User: The target is an HMA2 domain-containing protein from Holdemanella: MSSFTIAHDIPGRMRILYGKNKLSSVQGEVLKKDLYAWPMIESVEVINVTGSVLMLYDKAQKGLLLNKLKDLDI

The starting antibody Fv, with each chain numbered sequentially and its residues prefixed H: or L:, is: VH: EVQLQQSGAELVRPGASVKLSCKASGYTSTNVLFHWVKQTPVHGLEWIGAIKLVNGNTVYNQKFKGKATLTADISSTTAYMELRSLTSEDSAVYFCISDGIRDDIFYWGQGTTLTVSS VL: DIVMTQSPSSLAVSAGEKVTLSCKSSQSLLVIDDPDHVLAWYQQKPGLSPTLLIYWATTRYSGVPDRFTGSGSGTDFTLTITSVQAEDLAVYYCKQRLYYLTFGGGTKLEIK

Predicted complex (target, then binder):
Amino acid sequence: MSSFTIAHDIPGRMRILYGKNKLSSVQGEVLKKDLYAWPMIESVEVINVTGSVLMLYDKAQKGLLLNKLKDLDI
Amino acid sequence: EVQLQQSGAELVRPGASVKLSCKASGYTSTNVLFHWVKQTPVHGLEWIGAIKLVNGNTVYNQKFKGKATLTADISSTTAYMELRSLTSEDSAVYFCISDGIRDDIFYWGQGTTLTVSS
Amino acid sequence: DIVMTQSPSSLAVSAGEKVTLSCKSSQSLLVIDDPDHVLAWYQQKPGLSPTLLIYWATTRYSGVPDRFTGSGSGTDFTLTITSVQAEDLAVYYCKQRLYYLTFGGGTKLEIK
């Protein structure tokens, strides 16, 4: 199971903290690309130094988003 | 304003394949989904699947896996659906739909009539 | 899959009458942690593609006449047309987007 915490969560906008360490440039780009491929995702911003991921998404599909996040692996 | 222009009517023989197209214009972002929907008198509106324009990622209704293949060309903002091994059951009007992802406003193409006849 | 059931399947009314169309879903269409319901109503006139009337269960799309009103919550939704006009001859569909896309079977409205 991937390790993340939800830092901010309002309809259609979710920020998670992925891992407890900063991400490498390669890890950040892979994560951004993987998330951006998901159909409910409109945009992804990754901040490597904090492991922070901001997602804008279709709020109707929050349940599907949460399920896919459970299976996320860096 | 978003506008979708679908390819023209098709008349094909059983066993053939056909590739339908849907050209979109008026987008401010390339991050959209294109859905395809089949309409028949018997089954009404049935969702076939969707493709994300920006990366070609697809999701299908399980009923249409193996029947439909969705592709897209980001440079021309065009979605495609190929239907293979055609039978009379595939005769329908097919709509493409654009979905901006974060809202519930869908834009519909004009529809393409497919007739599969011996 | 979320099953969408519309009733009646058809009806005929005189111009100026009020009509109420029903759409029921097999599961709640309430968005997680949000007051909105992901239910839309479409109008399809003969030979044309569907056009959006109502989204988020109650929000009227731009340019849609005030006589069209969406209401309901949970699993039970209603489209009301308060004074039916001749141009309202169409099939009306409800649609959910919470889990894939599923449409109701439609309600055919005819004008006597």

The structures and binding effects here are a model's predictions, presumably reasonable but not measured.

The first step is L:V38M, at a valine resting against target Ala60. What happens?

Expert: The variant is predicted to bind far worse, and it cannot be placed reliably on the target. Methionine may be too long for the space beside Ala60.

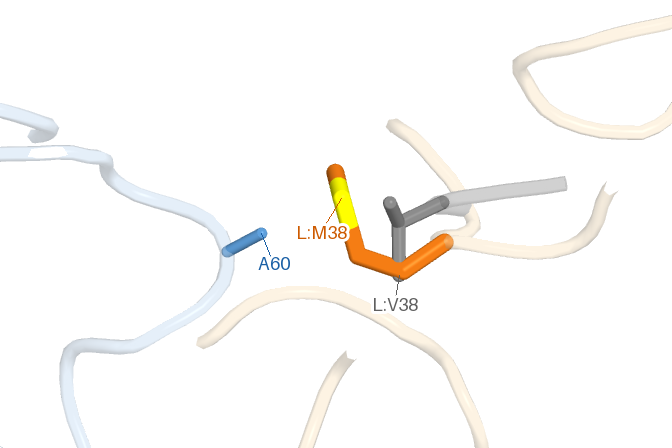
L:V38M beside target Ala60, with the old side chain gray, the new one orange and the target blue. The close-ups each come from a single predicted structure, whose polar contacts are dashed; the text goes by what most predictions agree on, which may be fewer bonds.

User: What about H:N31D with L:D33Y? H:Asn31 hydrogen-bonds to target Tyr36 and the Glu42 backbone. L:Asp33 forms a salt bridge with target Lys62, near the like-charged Asp9.

Expert: The pair is computed to be highly unfavorable, with no dependable pose. A new acid could repel Glu42, and tyrosine cannot keep the salt bridge, so either substitution may be responsible.

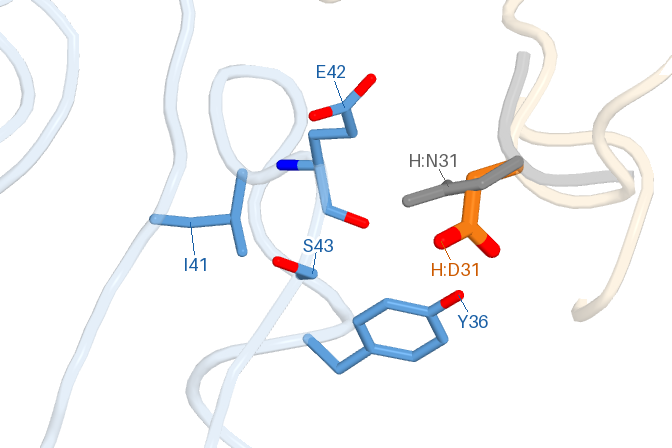
H:N31D, overlaid on the earlier pose, with target Tyr36, Ile41, Glu42 and Ser43.

User: H:Asn57 touches target Ala37 and hydrogen-bonds to its backbone. How does H:N57A fare?

Expert: It is superior by the score and becomes the best design so far. Alanine still touches Ala37, though the hydrogen bond goes, as does some packing elsewhere on target Tyr36, Lys59 and Pro11. A small nonpolar group may suit Ala37, but the contacts do not clearly explain the gain.

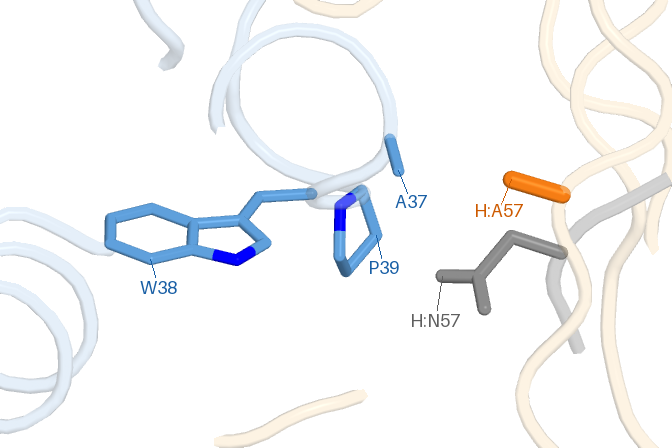
H:N57A with target Ala37, Trp38 and Pro39.

User: Next come L:L30Q and L:R97N. L:Leu30 has no stable target contact, while L:Arg97 forms a salt bridge with target Asp58.

Expert: Together they are predicted to impair binding severely, and no reliable complex emerges. Asp58 may be left without a positive partner, or the leucine may support its loop's shape.

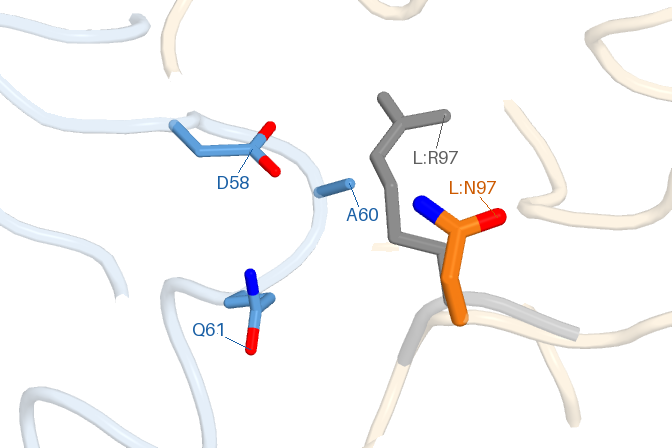
L:R97N with target Asp58, Ala60 and Gln61.

User: And H:R102F with L:W56Y? H:Arg102 pairs with target Glu42 and lies against Leu56 and Tyr57. L:Trp56 covers target Lys59 and Ala60.

Expert: That variant is far inferior by the score, and its placement is uncertain. Phenylalanine has no charge to offer Glu42, and tyrosine provides less surface than tryptophan. Both could matter.

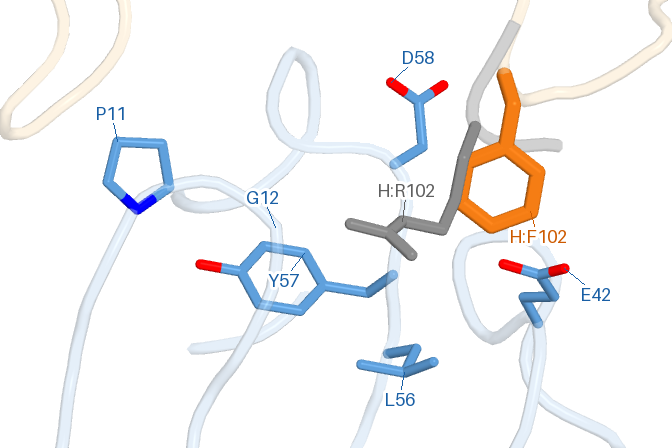
H:R102F with target Pro11, Gly12, Glu42 and Leu56 through Asp58.

User: What do H:D99K and L:L98A do? H:Asp99 makes no consistent contact, and L:Leu98 only grazes target Ala60, Gln61 and Leu64.

Expert: They are predicted to improve binding, and both are kept. H:Lys99 forms a salt bridge with target Asp58, while L:Ala98 remains peripheral. H:Arg102 gains a hydrogen bond to the target's Gly12 backbone, and L:Arg97 engages Ala60 and Gln61, although H:Asn31 loses its bond to target Tyr36. Turning an acid into a base near Asp58 is a plausible cause, but this step cannot separate the substitutions.

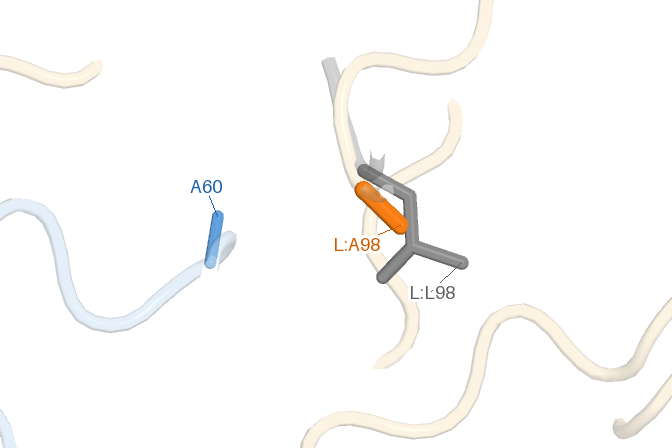
L:L98A beside target Ala60.

User: H:Ile101 nestles against target Met40, Ile41 and Glu42. What follows from H:I101F?

Expert: It is predicted to bind worse than the best design so far. The ring trades Ile41 for target Tyr57 and Asp58, while H:Arg102 loses its hold on Gly12, Leu56 and Tyr57. The bulkier side chain probably displaces its neighbor.

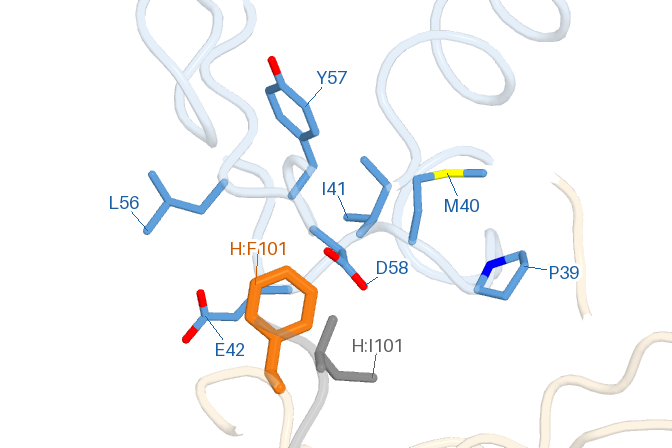
H:I101F with target Pro39 through Glu42 and Leu56 through Asp58.

User: How about L:V31Y with L:Y100F? L:Val31 brushes target Lys59 and Ala60, and L:Tyr100 leans on target Leu64.

Expert: This is computed to be strongly unfavorable, with no trustworthy pose. Tyrosine may crowd position L:31, though the loss of the L:Tyr100 hydroxyl could also contribute.

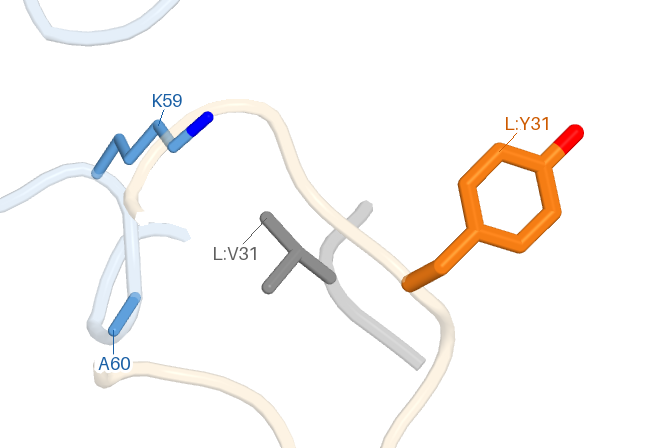
L:V31Y, overlaid on the earlier pose, with target Lys59 and Ala60.

User: And L:Y100M alone, replacing that same tyrosine on Leu64?

Expert: Predicted binding is about unchanged, so tyrosine stays. Methionine contacts target Pro39 instead, apparently exchanging one hydrophobic contact for a comparable one. The hydroxyl therefore seems dispensable.

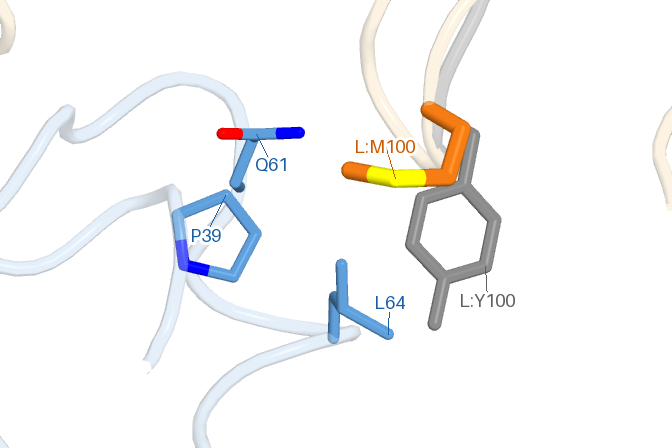
L:Y100M with target Pro39, Gln61 and Leu64.

User: The next step combines H:N55L and H:R102H. H:Asn55 hydrogen-bonds to the target backbone at Tyr36. H:Arg102 does so at Gly12 and Tyr57, and also touches Glu42 and Leu56.

Expert: By the score, the result is far inferior. Leucine lies against target Tyr36 and Ala37, but histidine finds no lasting contact. The H:Lys99 salt bridge and part of the H:Ile101 packing also vanish. Histidine's shorter reach may loosen the whole CDR-H3 loop, although the leucine could share the blame.

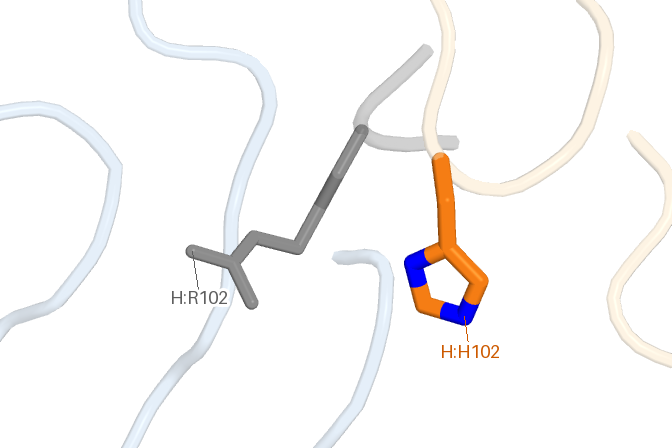
H:R102H, with the old binder overlaid on the new pose and no target residue close enough to draw.

User: What about L:D34Q with L:R97N? L:Asp34 pairs with target Lys59. L:Arg97 pairs with target Asp58, touches Ala60 and makes a backbone hydrogen bond to Gln61.

Expert: This variant is predicted to bind better and becomes the best design so far. L:Gln34 settles against target Pro11, L:Asn97 only skims Ala60 and Gln61, and H:Asn55 gains packing on target Tyr36. Both salt bridges go, along with one from L:Asp36 to Lys59, so the contacts explain the gain poorly. L:R97N may be tolerated here because H:Lys99 now partners Asp58, or because L:Leu30 is intact.

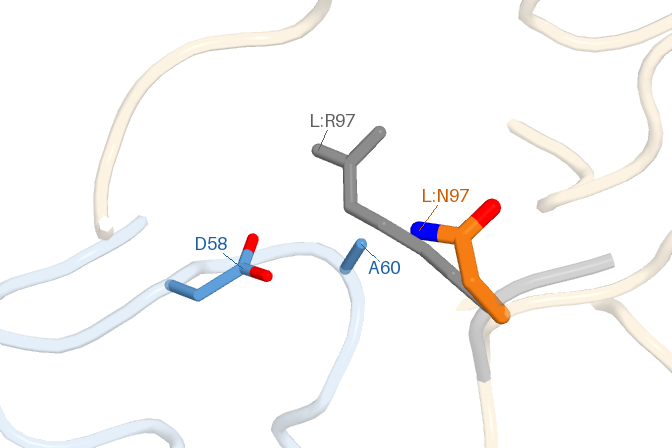
L:R97N with target Asp58 and Ala60.

User: How do H:I101L and H:R102A compare? The isoleucine contacts target Met40 through Glu42, and the arginine reaches Gly12, Glu42, Leu56 and Tyr57.

Expert: They are predicted to impair binding. Leucine keeps only Glu42, which alanine hardly reaches. The loop probably covers too little of the target.

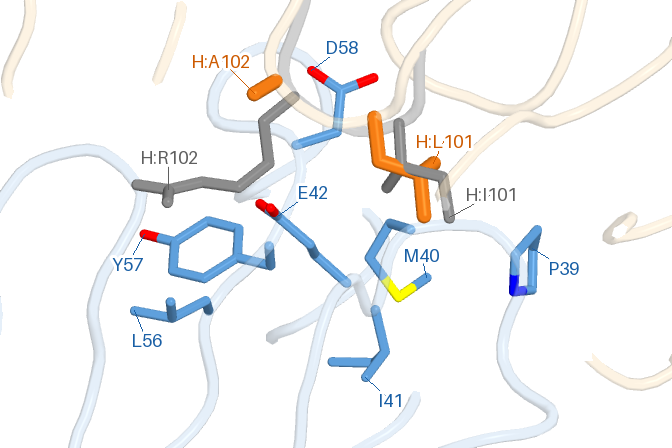
H:I101L and H:R102A with target Pro39 through Glu42 and Leu56 through Asp58.

User: Suppose H:I101R replaces that isoleucine on Met40 through Glu42, while L:I32S replaces one resting on target Lys62.

Expert: The combination is computed to be very unfavorable. H:Arg101 has no stable contact, L:Ser32 scarcely meets Lys62, and H:Arg102 slips off target Glu42 and Leu56. Losing nonpolar packing at either substituted position could account for it.

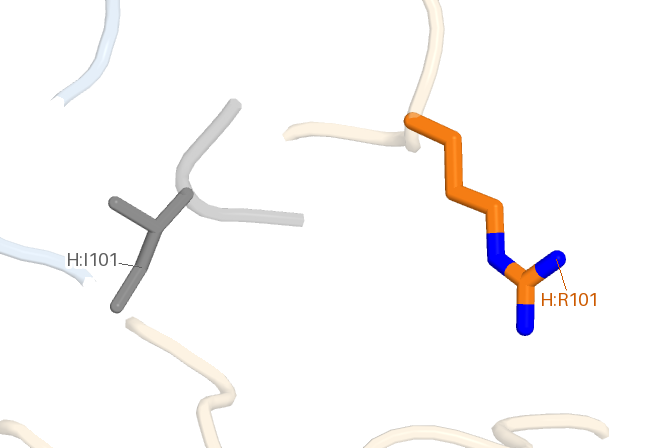
H:I101R, with the old binder overlaid on the new pose and no target residue close enough to draw.

User: H:Val54 touches target Tyr36, and L:Tyr100 touches target Leu64. What do H:V54H and L:Y100H give?

Expert: A design that is inferior by the score. H:His54 keeps the Tyr36 contact and adds a hydrogen bond, but L:His100 only grazes target Gln61 and Leu64. The lost hydrophobic contact may outweigh the new bond, though neither substitution is isolated.

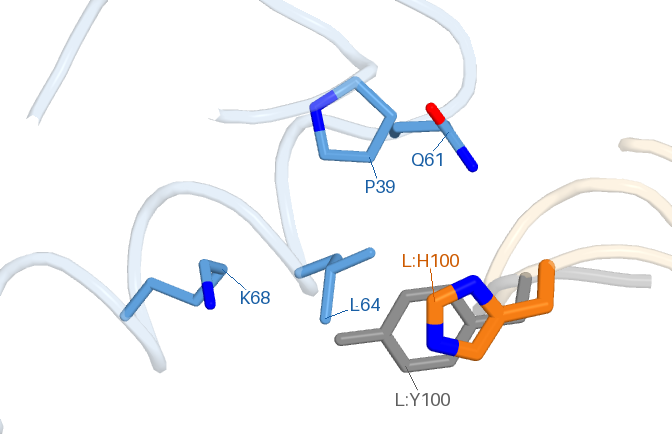
L:Y100H with target Pro39, Gln61, Leu64 and Lys68.

User: And H:L33E with L:D33G? H:Leu33 sits on target Pro39, and L:Asp33 still pairs with target Lys62 near Asp9.

Expert: The variant is predicted to bind much worse and has no reliable pose. Glutamate is probably a poor match for nonpolar proline, while glycine gives up the salt bridge and may make its loop more flexible.

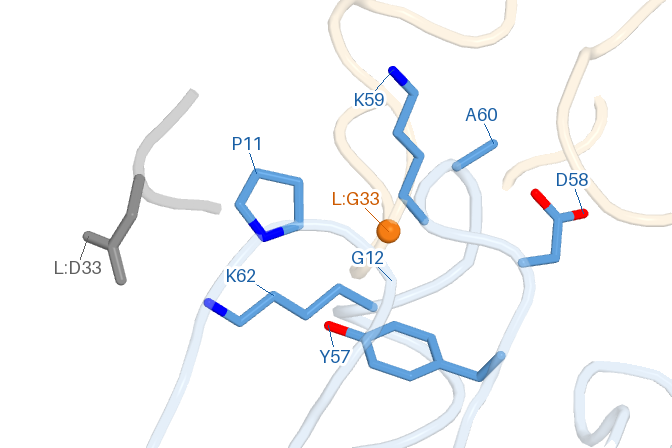
L:D33G, overlaid on the earlier pose, with target Pro11, Gly12, Tyr57 through Ala60, and Lys62.

User: L:Ala98 lightly brushes target Ala60, Gln61 and Leu64. What does L:A98G do?

Expert: It is about level by the score, and alanine stays. Glycine makes the same faint contacts, suggesting that the methyl group adds little.

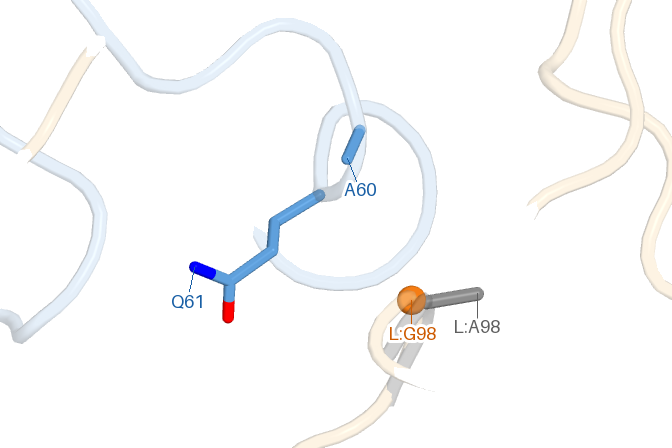
L:A98G with target Ala60 and Gln61.

User: What about H:K52M with H:R102K? H:Lys52 hydrogen-bonds to the target backbone at Tyr36, Trp38 and Ile41. H:Arg102 bonds to the Gly12 backbone and lies along Glu42, Leu56 and Tyr57.

Expert: These are predicted to impair binding greatly. Methionine barely reaches target Pro39 and Ile41, and it cannot replace lysine as a donor to backbone carbonyls. H:Lys102 forms a salt bridge with Glu42 but loses arginine's other contacts. Either loss could be decisive.

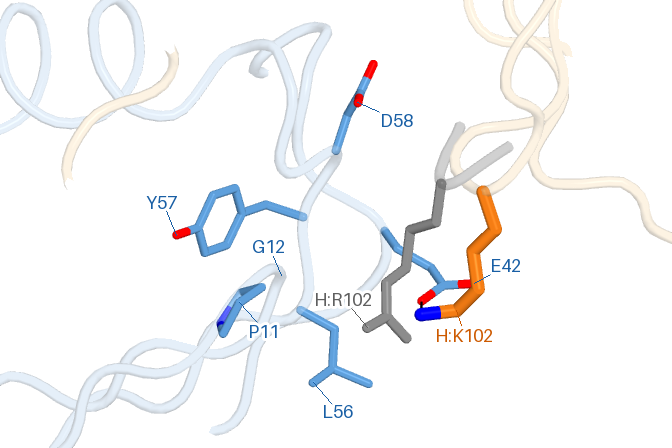
H:R102K with target Pro11, Gly12, Glu42 and Leu56 through Asp58.

User: How does L:Y100S fare, at the tyrosine on target Leu64?

Expert: It is computed to be highly unfavorable. Serine makes no sustained contact, H:Ile101 shifts from target Ile41 to Asp58, and H:Arg102 leaves Glu42 and Leu56. Since methionine is tolerated, a sizable hydrophobic group here probably helps seat the wider interface.

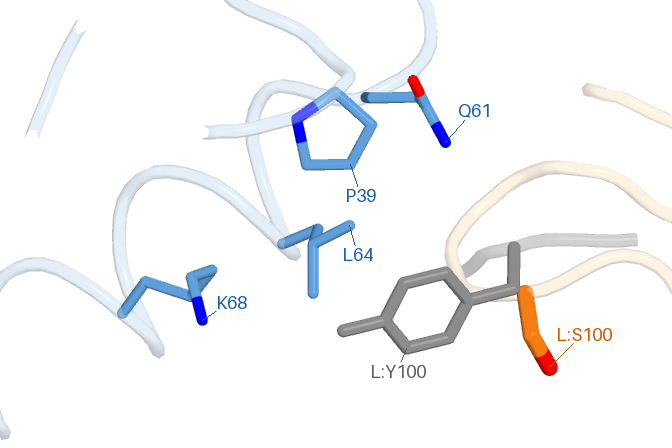
L:Y100S with target Pro39, Gln61, Leu64 and Lys68.

User: Which design is best overall, and what does this target want from a binder?

Expert: The best carries H:N57A, H:D99K, L:D34Q, L:R97N and L:L98A. It is predicted to bind far better than the start, with a confidently modelled interface.

Its sequence is: VH: EVQLQQSGAELVRPGASVKLSCKASGYTSTNVLFHWVKQTPVHGLEWIGAIKLVNGATVYNQKFKGKATLTADISSTTAYMELRSLTSEDSAVYFCISKGIRDDIFYWGQGTTLTVSS VL: DIVMTQSPSSLAVSAGEKVTLSCKSSQSLLVIDQPDHVLAWYQQKPGLSPTLLIYWATTRYSGVPDRFTGSGSGTDFTLTITSVQAEDLAVYYCKQNAYYLTFGGGTKLEIK

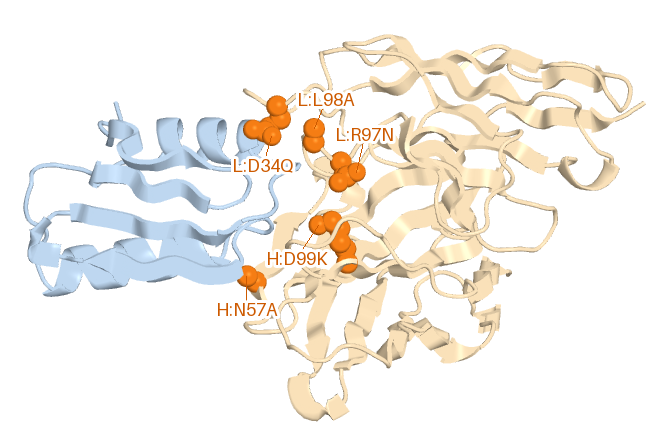
The final complex, with the target pale blue, the binder pale orange and the side chains that differ from the start as orange spheres.

The predictions favor a CDR-H3 with lysine at H:99 facing target Asp58, isoleucine at H:101 on Met40 through Glu42, and arginine at H:102 reaching Gly12, Glu42, Leu56 and Tyr57. They also favor a small alanine at H:57 against target Ala37, a compact valine at L:38 against Ala60, and a large, mostly nonpolar residue at L:100 near Leu64 or Pro39.

Keeping H:Lys52 on the target backbone, H:Leu33 on Pro39 and L:Asp33 beside Lys62 also looks favorable, though that evidence, like the evidence for H:99 and H:102, comes from paired substitutions. The light chain's salt bridges to target Asp58 and Lys59 appear expendable in a design carrying H:Lys99.

The predictions argue against extra bulk at L:38 or H:101 and against a small polar residue at L:100. Less certainly, they discourage shortening H:Arg102 or putting charge at H:33 or H:101.